An arginine on a strand of YagA, a protein from Enterobacterales, was the landmark of this site: two glutamates, a phenylalanine and several other residues of the starting antibody Fv gathered around it.

The YagA target: MKVLTFKNDTVSVGDVFVSSWGYEQTNVTFYQVLSVHGKKTVTVREIRANSEYTDSMVGFKTPVLNDFTGECFKRQIKDFGDELAIKIEDFETAYKTLPEEKHRFSSYY

The starting Fv: VH: QVQLVQSGAEVKKPGASVKVSCKASGYPFTPHFIEWVRQAPRQGLEWMGEIFPQSGFTRLNQKFKDRVTMTRDTSTSTVYMELSSLRSEDTAVYYCARSRTSGEFDYWGQGTLVTVSS VL: DIVMTQTPLSLSVTPGQPASISCRSSQSLELSVNYNLLYWYLHKPGQPPQLLIYEATKRYSGVPDRFSGSGSGTDFTLKISRVEAEDVGVYYCMQIWSSPYTFGGGTKVEIK

The two are predicted to dock like this:
Amino acid sequence: MKVLTFKNDTVSVGDVFVSSWGYEQTNVTFYQVLSVHGKKTVTVREIRANSEYTDSMVGFKTPVLNDFTGECFKRQIKDFGDELAIKIEDFETAYKTLPEEKHRFSSYY
Amino acid sequence: QVQLVQSGAEVKKPGASVKVSCKASGYPFTPHFIEWVRQAPRQGLEWMGEIFPQSGFTRLNQKFKDRVTMTRDTSTSTVYMELSSLRSEDTAVYYCARSRTSGEFDYWGQGTLVTVSS
Amino acid sequence: DIVMTQTPLSLSVTPGQPASISCRSSQSLELSVNYNLLYWYLHKPGQPPQLLIYEATKRYSGVPDRFSGSGSGTDFTLKISRVEAEDVGVYYCMQIWSSPYTFGGGTKVEIK
């Protein structure tokens, strides 16, 4: 399988990107790489997450690999040097994460 | 390269307010929290609060809740911390730091000395 | 608030000798098996703090392998296998289990 190479990192099929976003809460959404194209293009798809709580509305999320939802879409990777990112929507940016990393979230009840 | 550049040192009188800026560059600004931490002379590090730049959502240390305001300007990739009703005990170096959503504070600003004296 | 207690308050170490710093929390920081919300920072003179260890045991990028973190639950340790002159400063543990995030009181490391 093809591997995309950047200044300090690579991207392969199966790699995960994470975004934090929201208005009055911090939502965490994970995207998994389905395929790589050219020099900096990936096809990604949202995956579901597990939640672990430290308080009633606050906790950490981890990705559930291969538990896909929604439609796939293509994005170009931007290389910031210390991070690789993709723009999901105007106000939602995701960056590359390891699948075992846990990410802070808060929810509005 | 990730950089957090803070505004310069300030001298204030008791009862005044101070607003410290922290300009971020070299990374995607909006998906990472910015933390504020201070250190008074001969004291340890004290967390003041955090802001999520995408939304402006803040979480504040209750010790400072009535006196601290955190804001951001996404067009300039800058966050601000304003501390009001200053006392001599607020004399400290104030740091901003980027935190990953996994919680580590991996890049820190150079610090801003705020001196409160009568 | 979660209280973080560091010992010792200071260390005076001959260059090349090991150092060990203890951090204890007033409640468990273990979110899941082998996942602890505990972090170590070094505050060198004249510099901002810098991240050394995240998730209790993981070295941050660029941190020399003479630094190691261990422990879980309420008891954590930072070890420096061979102290060098550049390691002088104050070491802090920090928790992010709950707001407010809190630091230990610090451990000053000096060269004698």

Every structure and binding outcome here was predicted by computer, and none was measured in a laboratory. Antibody residues are marked VH or VL and numbered sequentially along each chain; unmarked residues belong to YagA.

## Step 1

We began with VH Pro28Phe + VH Phe52Leu. The proline had rested on Phe80, the phenylalanine on Ser20, Trp21 and Thr26. By the model, this variant was more likely to bind than the start, and it became the best design so far. VH Phe28 spread across Lys78, Phe80, Glu83 and Ala85, while VH Leu52 kept only Ser20. Either mutation could have supplied the gain.

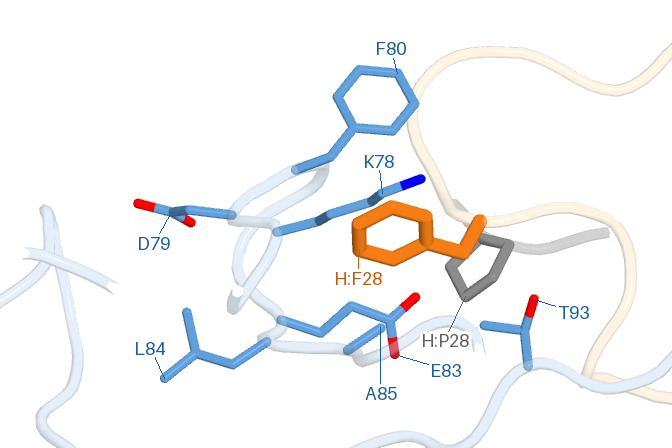
VH Pro28Phe near Lys78, Phe80 and Ala85, with the old side chain gray, the new one orange and target residues blue. These views use one predicted model apiece and draw its polar contacts as dashes; some don't hold up in repeat predictions, and the text doesn't count them.

## Step 2

VH Phe57His + VL Ser32Ile replaced a ring lying against Glu24, Gln25, Thr26 and Tyr109, and a serine hydrogen-bonded to Lys102. The model rated binding less likely. The histidine made hydrogen bonds to Glu24 and Thr26, and the isoleucine touched Glu52 and Lys102, perhaps too little to repay the lost packing and serine bond.

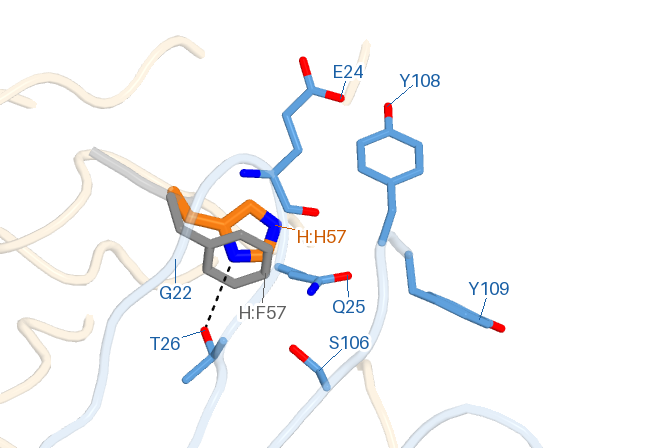
VH Phe57His beside Glu24, Gln25 and Thr26.

## Step 3

VH His32Trp enlarged a residue that hydrogen-bonded to Glu83 and leaned on Tyr95. Predicted binding became far less likely. Tryptophan touched both but lacked the hydrogen bond, suggesting that this spot suited a smaller, polar ring.

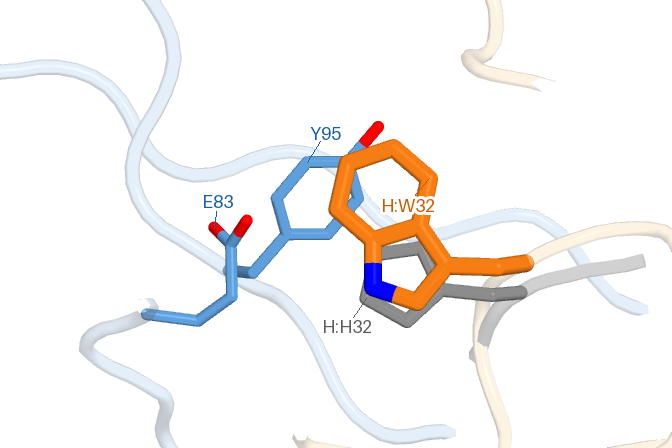
VH His32Trp with Glu83 and Tyr95.

## Step 4

Next came VH Gly26Tyr + VH Glu35Gln + VH Arg100Trp. The glycine had grazed Phe80 and Gly81, the glutamate had paired with Arg104, and the arginine had engaged Glu83, Tyr95 and Arg104. The model found binding about as likely as before, and the mutations were not kept. Tryptophan lay against Tyr95. Arg104 lost both salt bridges but gained contacts with VL Ile96 and VL Tyr101, which may have compensated.

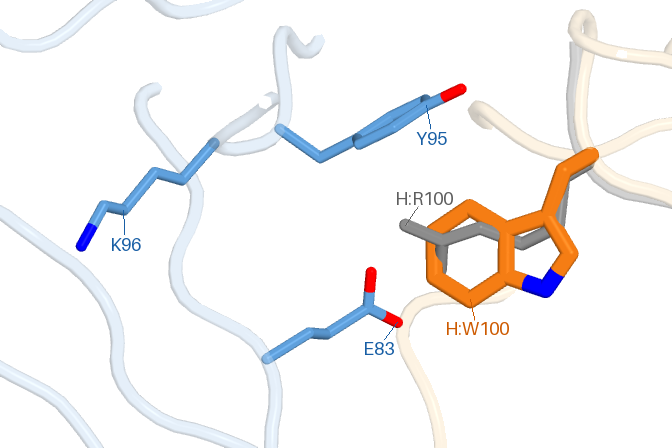
VH Arg100Trp near Glu83, Tyr95 and Lys96.

## Step 5

VH Gly26Ile changed only that glycine beside Phe80 and Gly81. This design was far less likely to bind, by the model. Isoleucine found no lasting partner, and VH Phe28 left Lys78. The contacts hardly explained so large a drop; a side chain branching close to the backbone may have strained the loop.

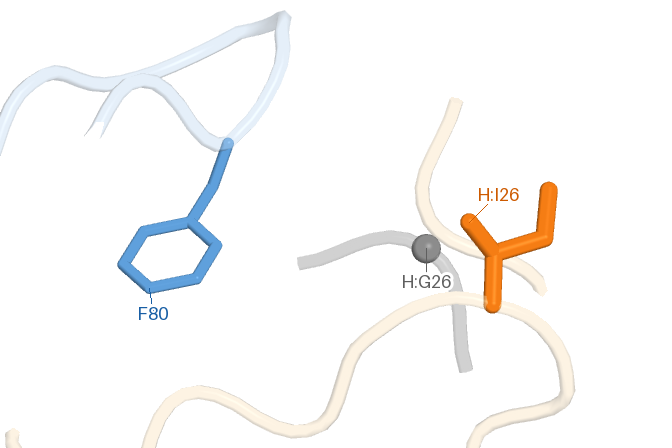
VH Gly26Ile near Phe80.

## Step 6

VH Ser102Thr added a methyl group to a serine that only brushed Phe60, Lys102, His103 and Arg104. The model judged binding more likely, making this the best design so far. Threonine settled against His103, and VH Arg100 switched its salt bridge from Glu83 to Glu101. The methyl probably improved the loop's fit.

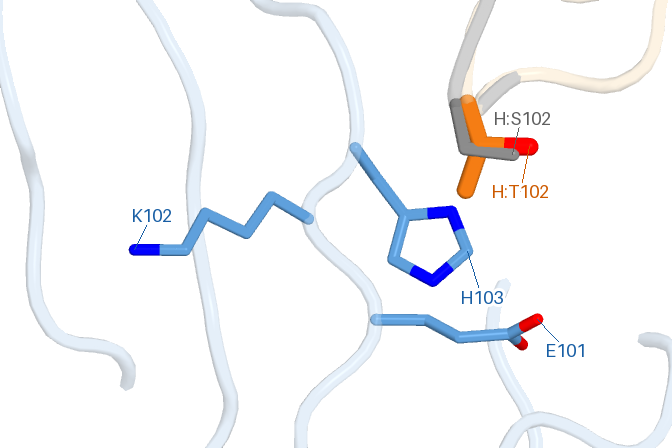
VH Ser102Thr beside Glu101, Lys102 and His103.

## Step 7

VH Gly26Leu + VH Thr101Tyr + VH Thr102Pro altered the glycine near Phe80 and two threonines resting on His103. VH Thr101 also hydrogen-bonded to Tyr95, His103 and Arg104. Binding was far less likely in the model. Leucine skimmed the target, and tyrosine and proline both reached His103, but those hydrogen bonds and both Arg104 salt bridges vanished, plausibly because the loop had shifted.

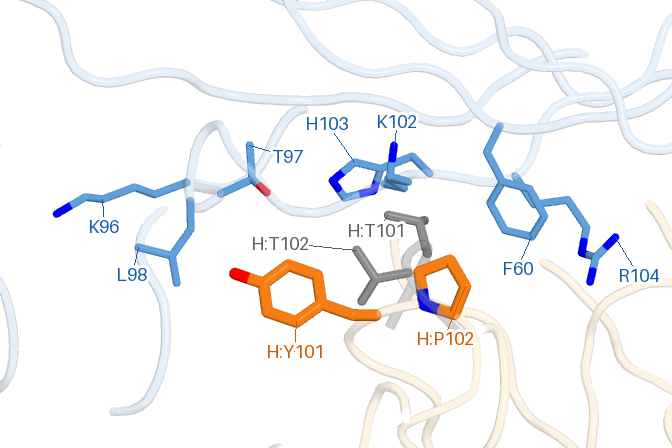
VH Thr101Tyr + VH Thr102Pro near Phe60, His103 and Arg104, with the old binder overlaid on the new pose.

## Step 8

In VH Tyr27Phe + VL Leu37Glu, the old tyrosine had skirted Phe80, Gly81 and Glu83, while the leucine had pressed on Phe60. The pair made modelled binding much less likely. The phenylalanine remained peripheral. The new glutamate paired with Arg104, which lost VH Glu35 and VH Glu50, so the design apparently surrendered hydrophobic packing for a competing charge.

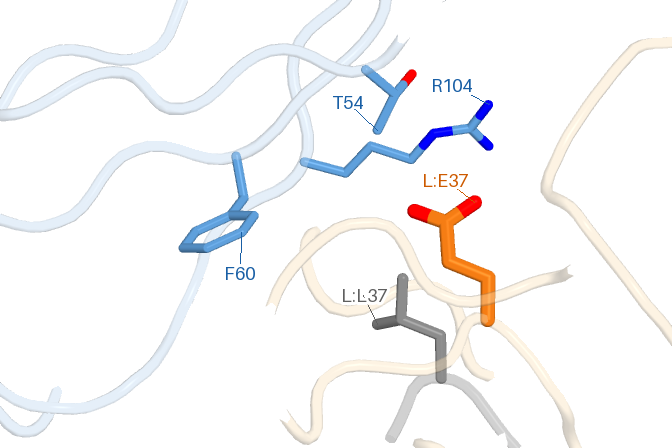
VL Leu37Glu with Thr54, Phe60 and Arg104.

## Step 9

VH Thr30His + VH Ser99Asp replaced a threonine in faint contact with Thr93 and a serine hydrogen-bonded to Arg104. By the model, the result was far less likely to bind. Histidine held no steady contact. Aspartate formed a salt bridge with Arg104, but VH Phe33 and the VH Arg100 backbone released it. Another acid may have disturbed an already well-surrounded arginine.

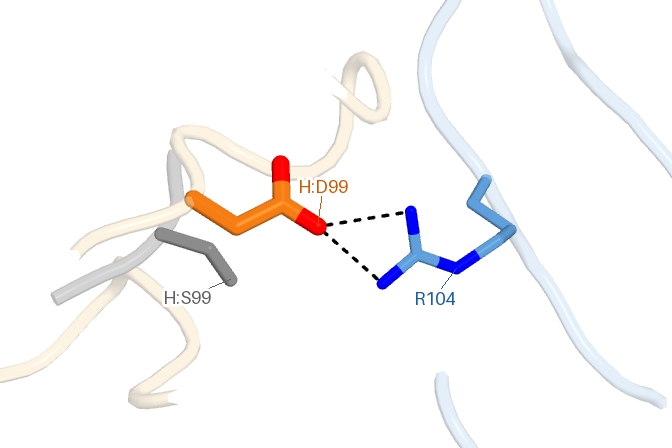
VH Ser99Asp beside Arg104.

## Step 10

VH Phe28Tyr + VL Ser32Arg changed the ring spanning Lys78, Phe80, Glu83 and Ala85, and the serine bonded to Lys102. The predicted likelihood of binding fell sharply. Tyrosine kept all those neighbors except Glu83. The arginine paired with Glu52 but sat close to Lys102, where like charges may have repelled.

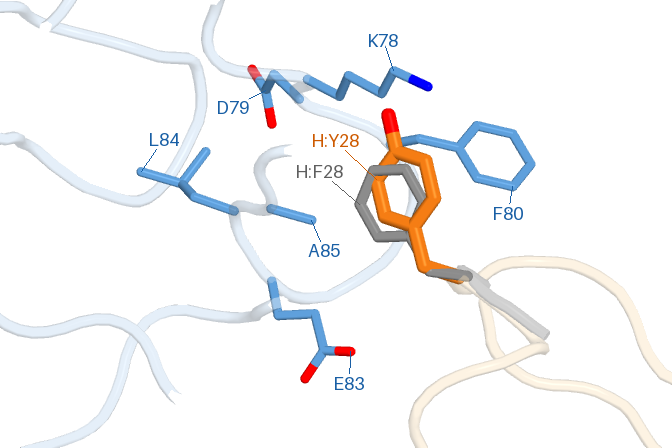
VH Phe28Tyr near Lys78, Phe80 and Ala85.

## Step 11

VH Phe28Asp + VH Thr101Trp exchanged the same ring, along with the threonine bonded to Tyr95, His103 and Arg104. The model considered this variant much less likely to bind. Aspartate touched Phe80 and bonded to Tyr95. Tryptophan reached Val18 and kept the backbone pairing with Arg104, but lost the bonds to Tyr95 and His103. Either mutation could have done the damage.

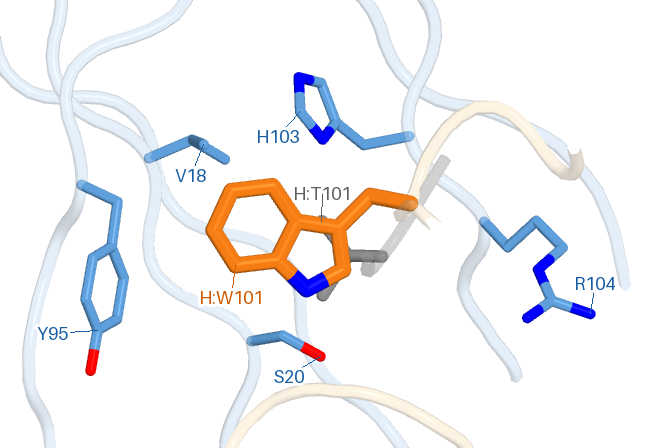
VH Thr101Trp among Val18, Tyr95, His103 and Arg104.

## Step 12

VH Pro31His replaced a proline seated on Thr93 and Tyr95. Binding became far less likely, according to the model. Histidine bonded to the backbones of Val18 and Thr93, while VH Gln54 lost its bonds to Ser20 and Thr93. The larger residue seemed to gain contacts at the neighboring loop's expense.

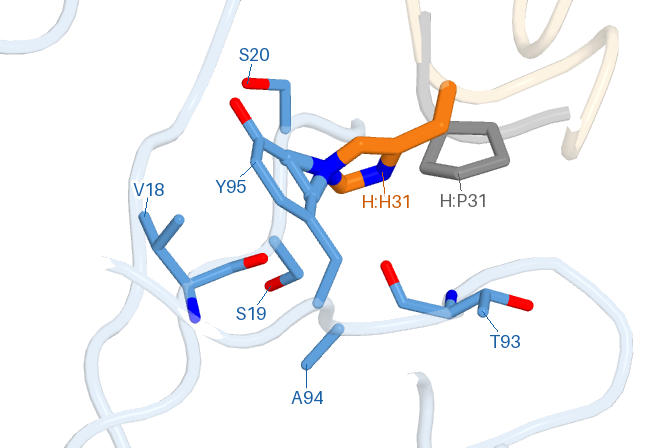
VH Pro31His near Val18, Ser19, Thr93 and Tyr95.

## Step 13

VH Pro31Ala put a smaller residue at that same seat on Thr93 and Tyr95. The model called it less likely to bind. Alanine touched only Tyr95, and VH Thr101 lost its backbone bond to that tyrosine, suggesting a looser fit.

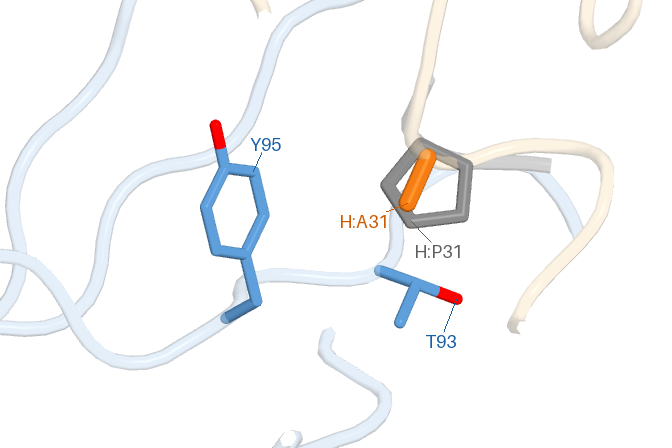
VH Pro31Ala with Thr93 and Tyr95.

## Step 14

VH Phe28Pro + VH Pro31Ala + VH Ser99Gly changed the ring over Phe80, the proline on Thr93 and Tyr95, and the serine bonded to Arg104. Together they made binding more likely by the model, giving a new best design so far. VH Pro28 met Phe80, Ala85 and Thr93, the alanine touched Thr93, and VH Thr30 gained a hydrogen bond there. Glycine scarcely reached Arg104 and perhaps gave it room. Since the alanine alone had hurt, its companions either outweighed or altered its effect.

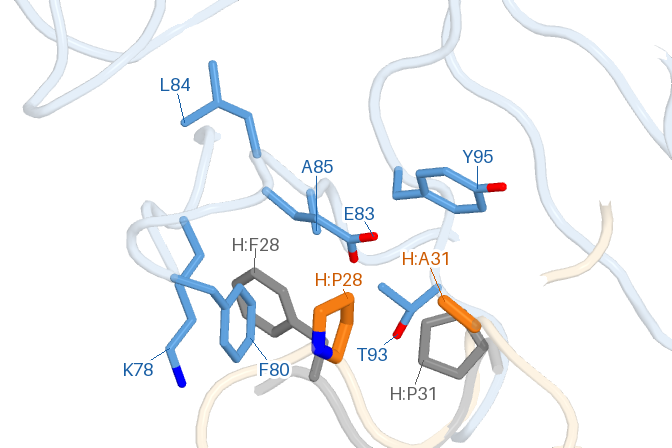
VH Phe28Pro + VH Pro31Ala near Phe80, Ala85, Thr93 and Tyr95.

## Step 15

VH Thr101Tyr, now alone, replaced the threonine hydrogen-bonded to Tyr95, His103 and Arg104. That left the design far less likely to bind in the model. Tyrosine bonded to Glu101 and retained the backbone pairing with Arg104, but lost the bonds to Tyr95 and His103. Its hydroxyl probably reached too far to stand in for threonine's.

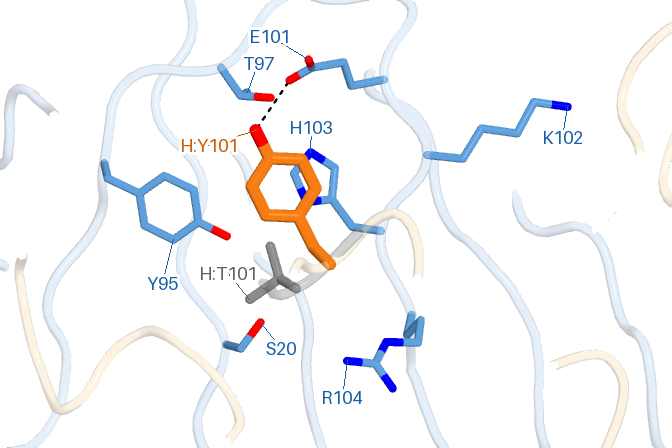
VH Thr101Tyr among Tyr95, Glu101, His103 and Arg104.

## Step 16

VH Arg100Glu reversed the charge of a residue that paired with Glu101 and bonded to Tyr95 and Arg104. The model's verdict was that binding was much less likely. Glutamate kept only the backbone bond to Arg104 and lay near Glu83, apparently trading attraction for repulsion.

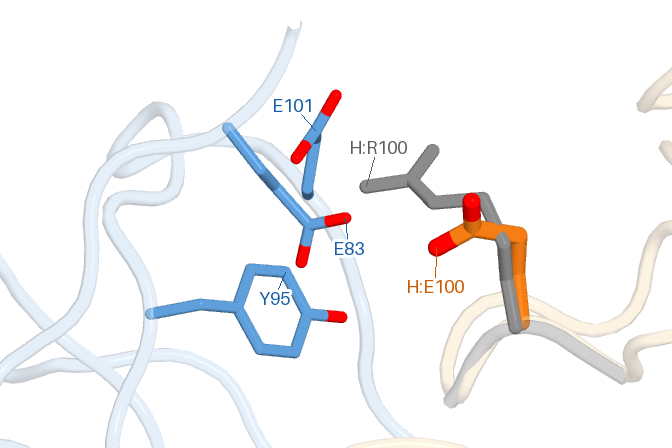
VH Arg100Glu near Glu83, Tyr95 and Glu101.

## Step 17

In VH Ala31Pro + VH Gln54His + VH Phe57Gly, the alanine had touched Thr93, the glutamine Trp21, Gly22 and Glu92, and the phenylalanine Tyr23, Glu24 and Gln25. By the model, the trio was less likely to bind. Proline added Tyr95 and histidine added Phe91, but glycine merely grazed Tyr23. Losing the aromatic cover was a plausible cause, though it was not isolated.

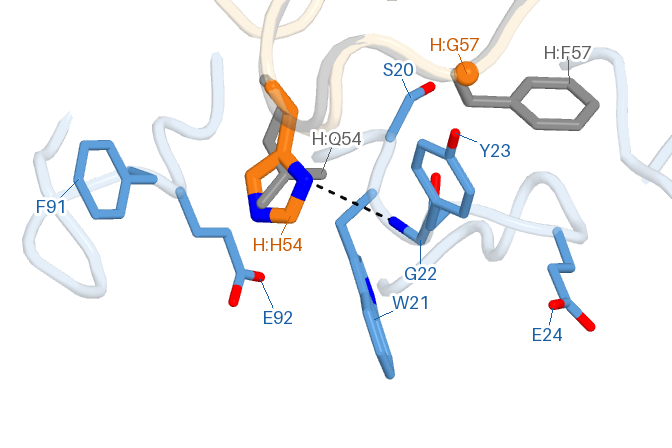
VH Gln54His + VH Phe57Gly near Trp21, Tyr23, Phe91 and Glu92.

## What the predictions favored

The best design overall came from step 14 and was, by the model, far more likely to bind than the start. It carried VH Pro31Ala + VH Phe52Leu + VH Ser99Gly + VH Ser102Thr, with VH Pro28 restored.

Its sequence: VH: QVQLVQSGAEVKKPGASVKVSCKASGYPFTAHFIEWVRQAPRQGLEWMGEILPQSGFTRLNQKFKDRVTMTRDTSTSTVYMELSSLRSEDTAVYYCARGRTTGEFDYWGQGTLVTVSS VL: DIVMTQTPLSLSVTPGQPASISCRSSQSLELSVNYNLLYWYLHKPGQPPQLLIYEATKRYSGVPDRFSGSGSGTDFTLKISRVEAEDVGVYYCMQIWSSPYTFGGGTKVEIK

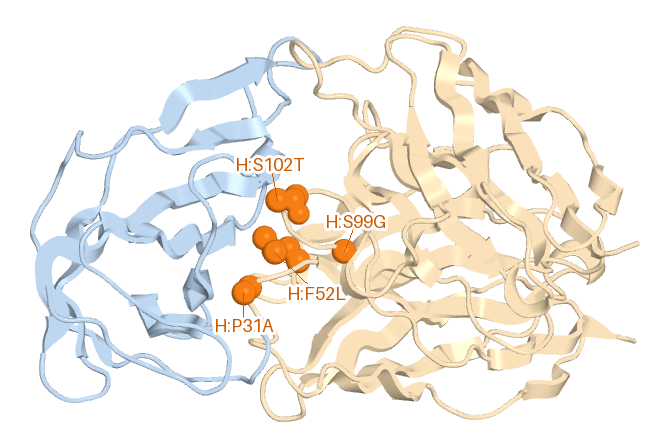
The final complex, with YagA pale blue, the Fv pale orange and side chains that differ from the start as orange spheres.

So what did YagA want? The favored designs held Arg104 with the acids VH Glu35 and VH Glu50 and the ring of VH Phe33. Beside it, the predictions preferred compact threonines at VH 101 and VH 102 against His103, a hydrogen-bonding histidine at VH 32, and no negative charge at VH 100, near Glu83 and Glu101. Less certainly, because those mutations came in groups, they favored an aromatic ring at VH 57, a hydrophobic residue at VL 37 on Phe60, and a small polar one at VL 32 by Lys102.

They argued against bulky rings at VH 31 and VH 101, tryptophan at VH 32, isoleucine at VH 26 and, tentatively, extra acids around Arg104.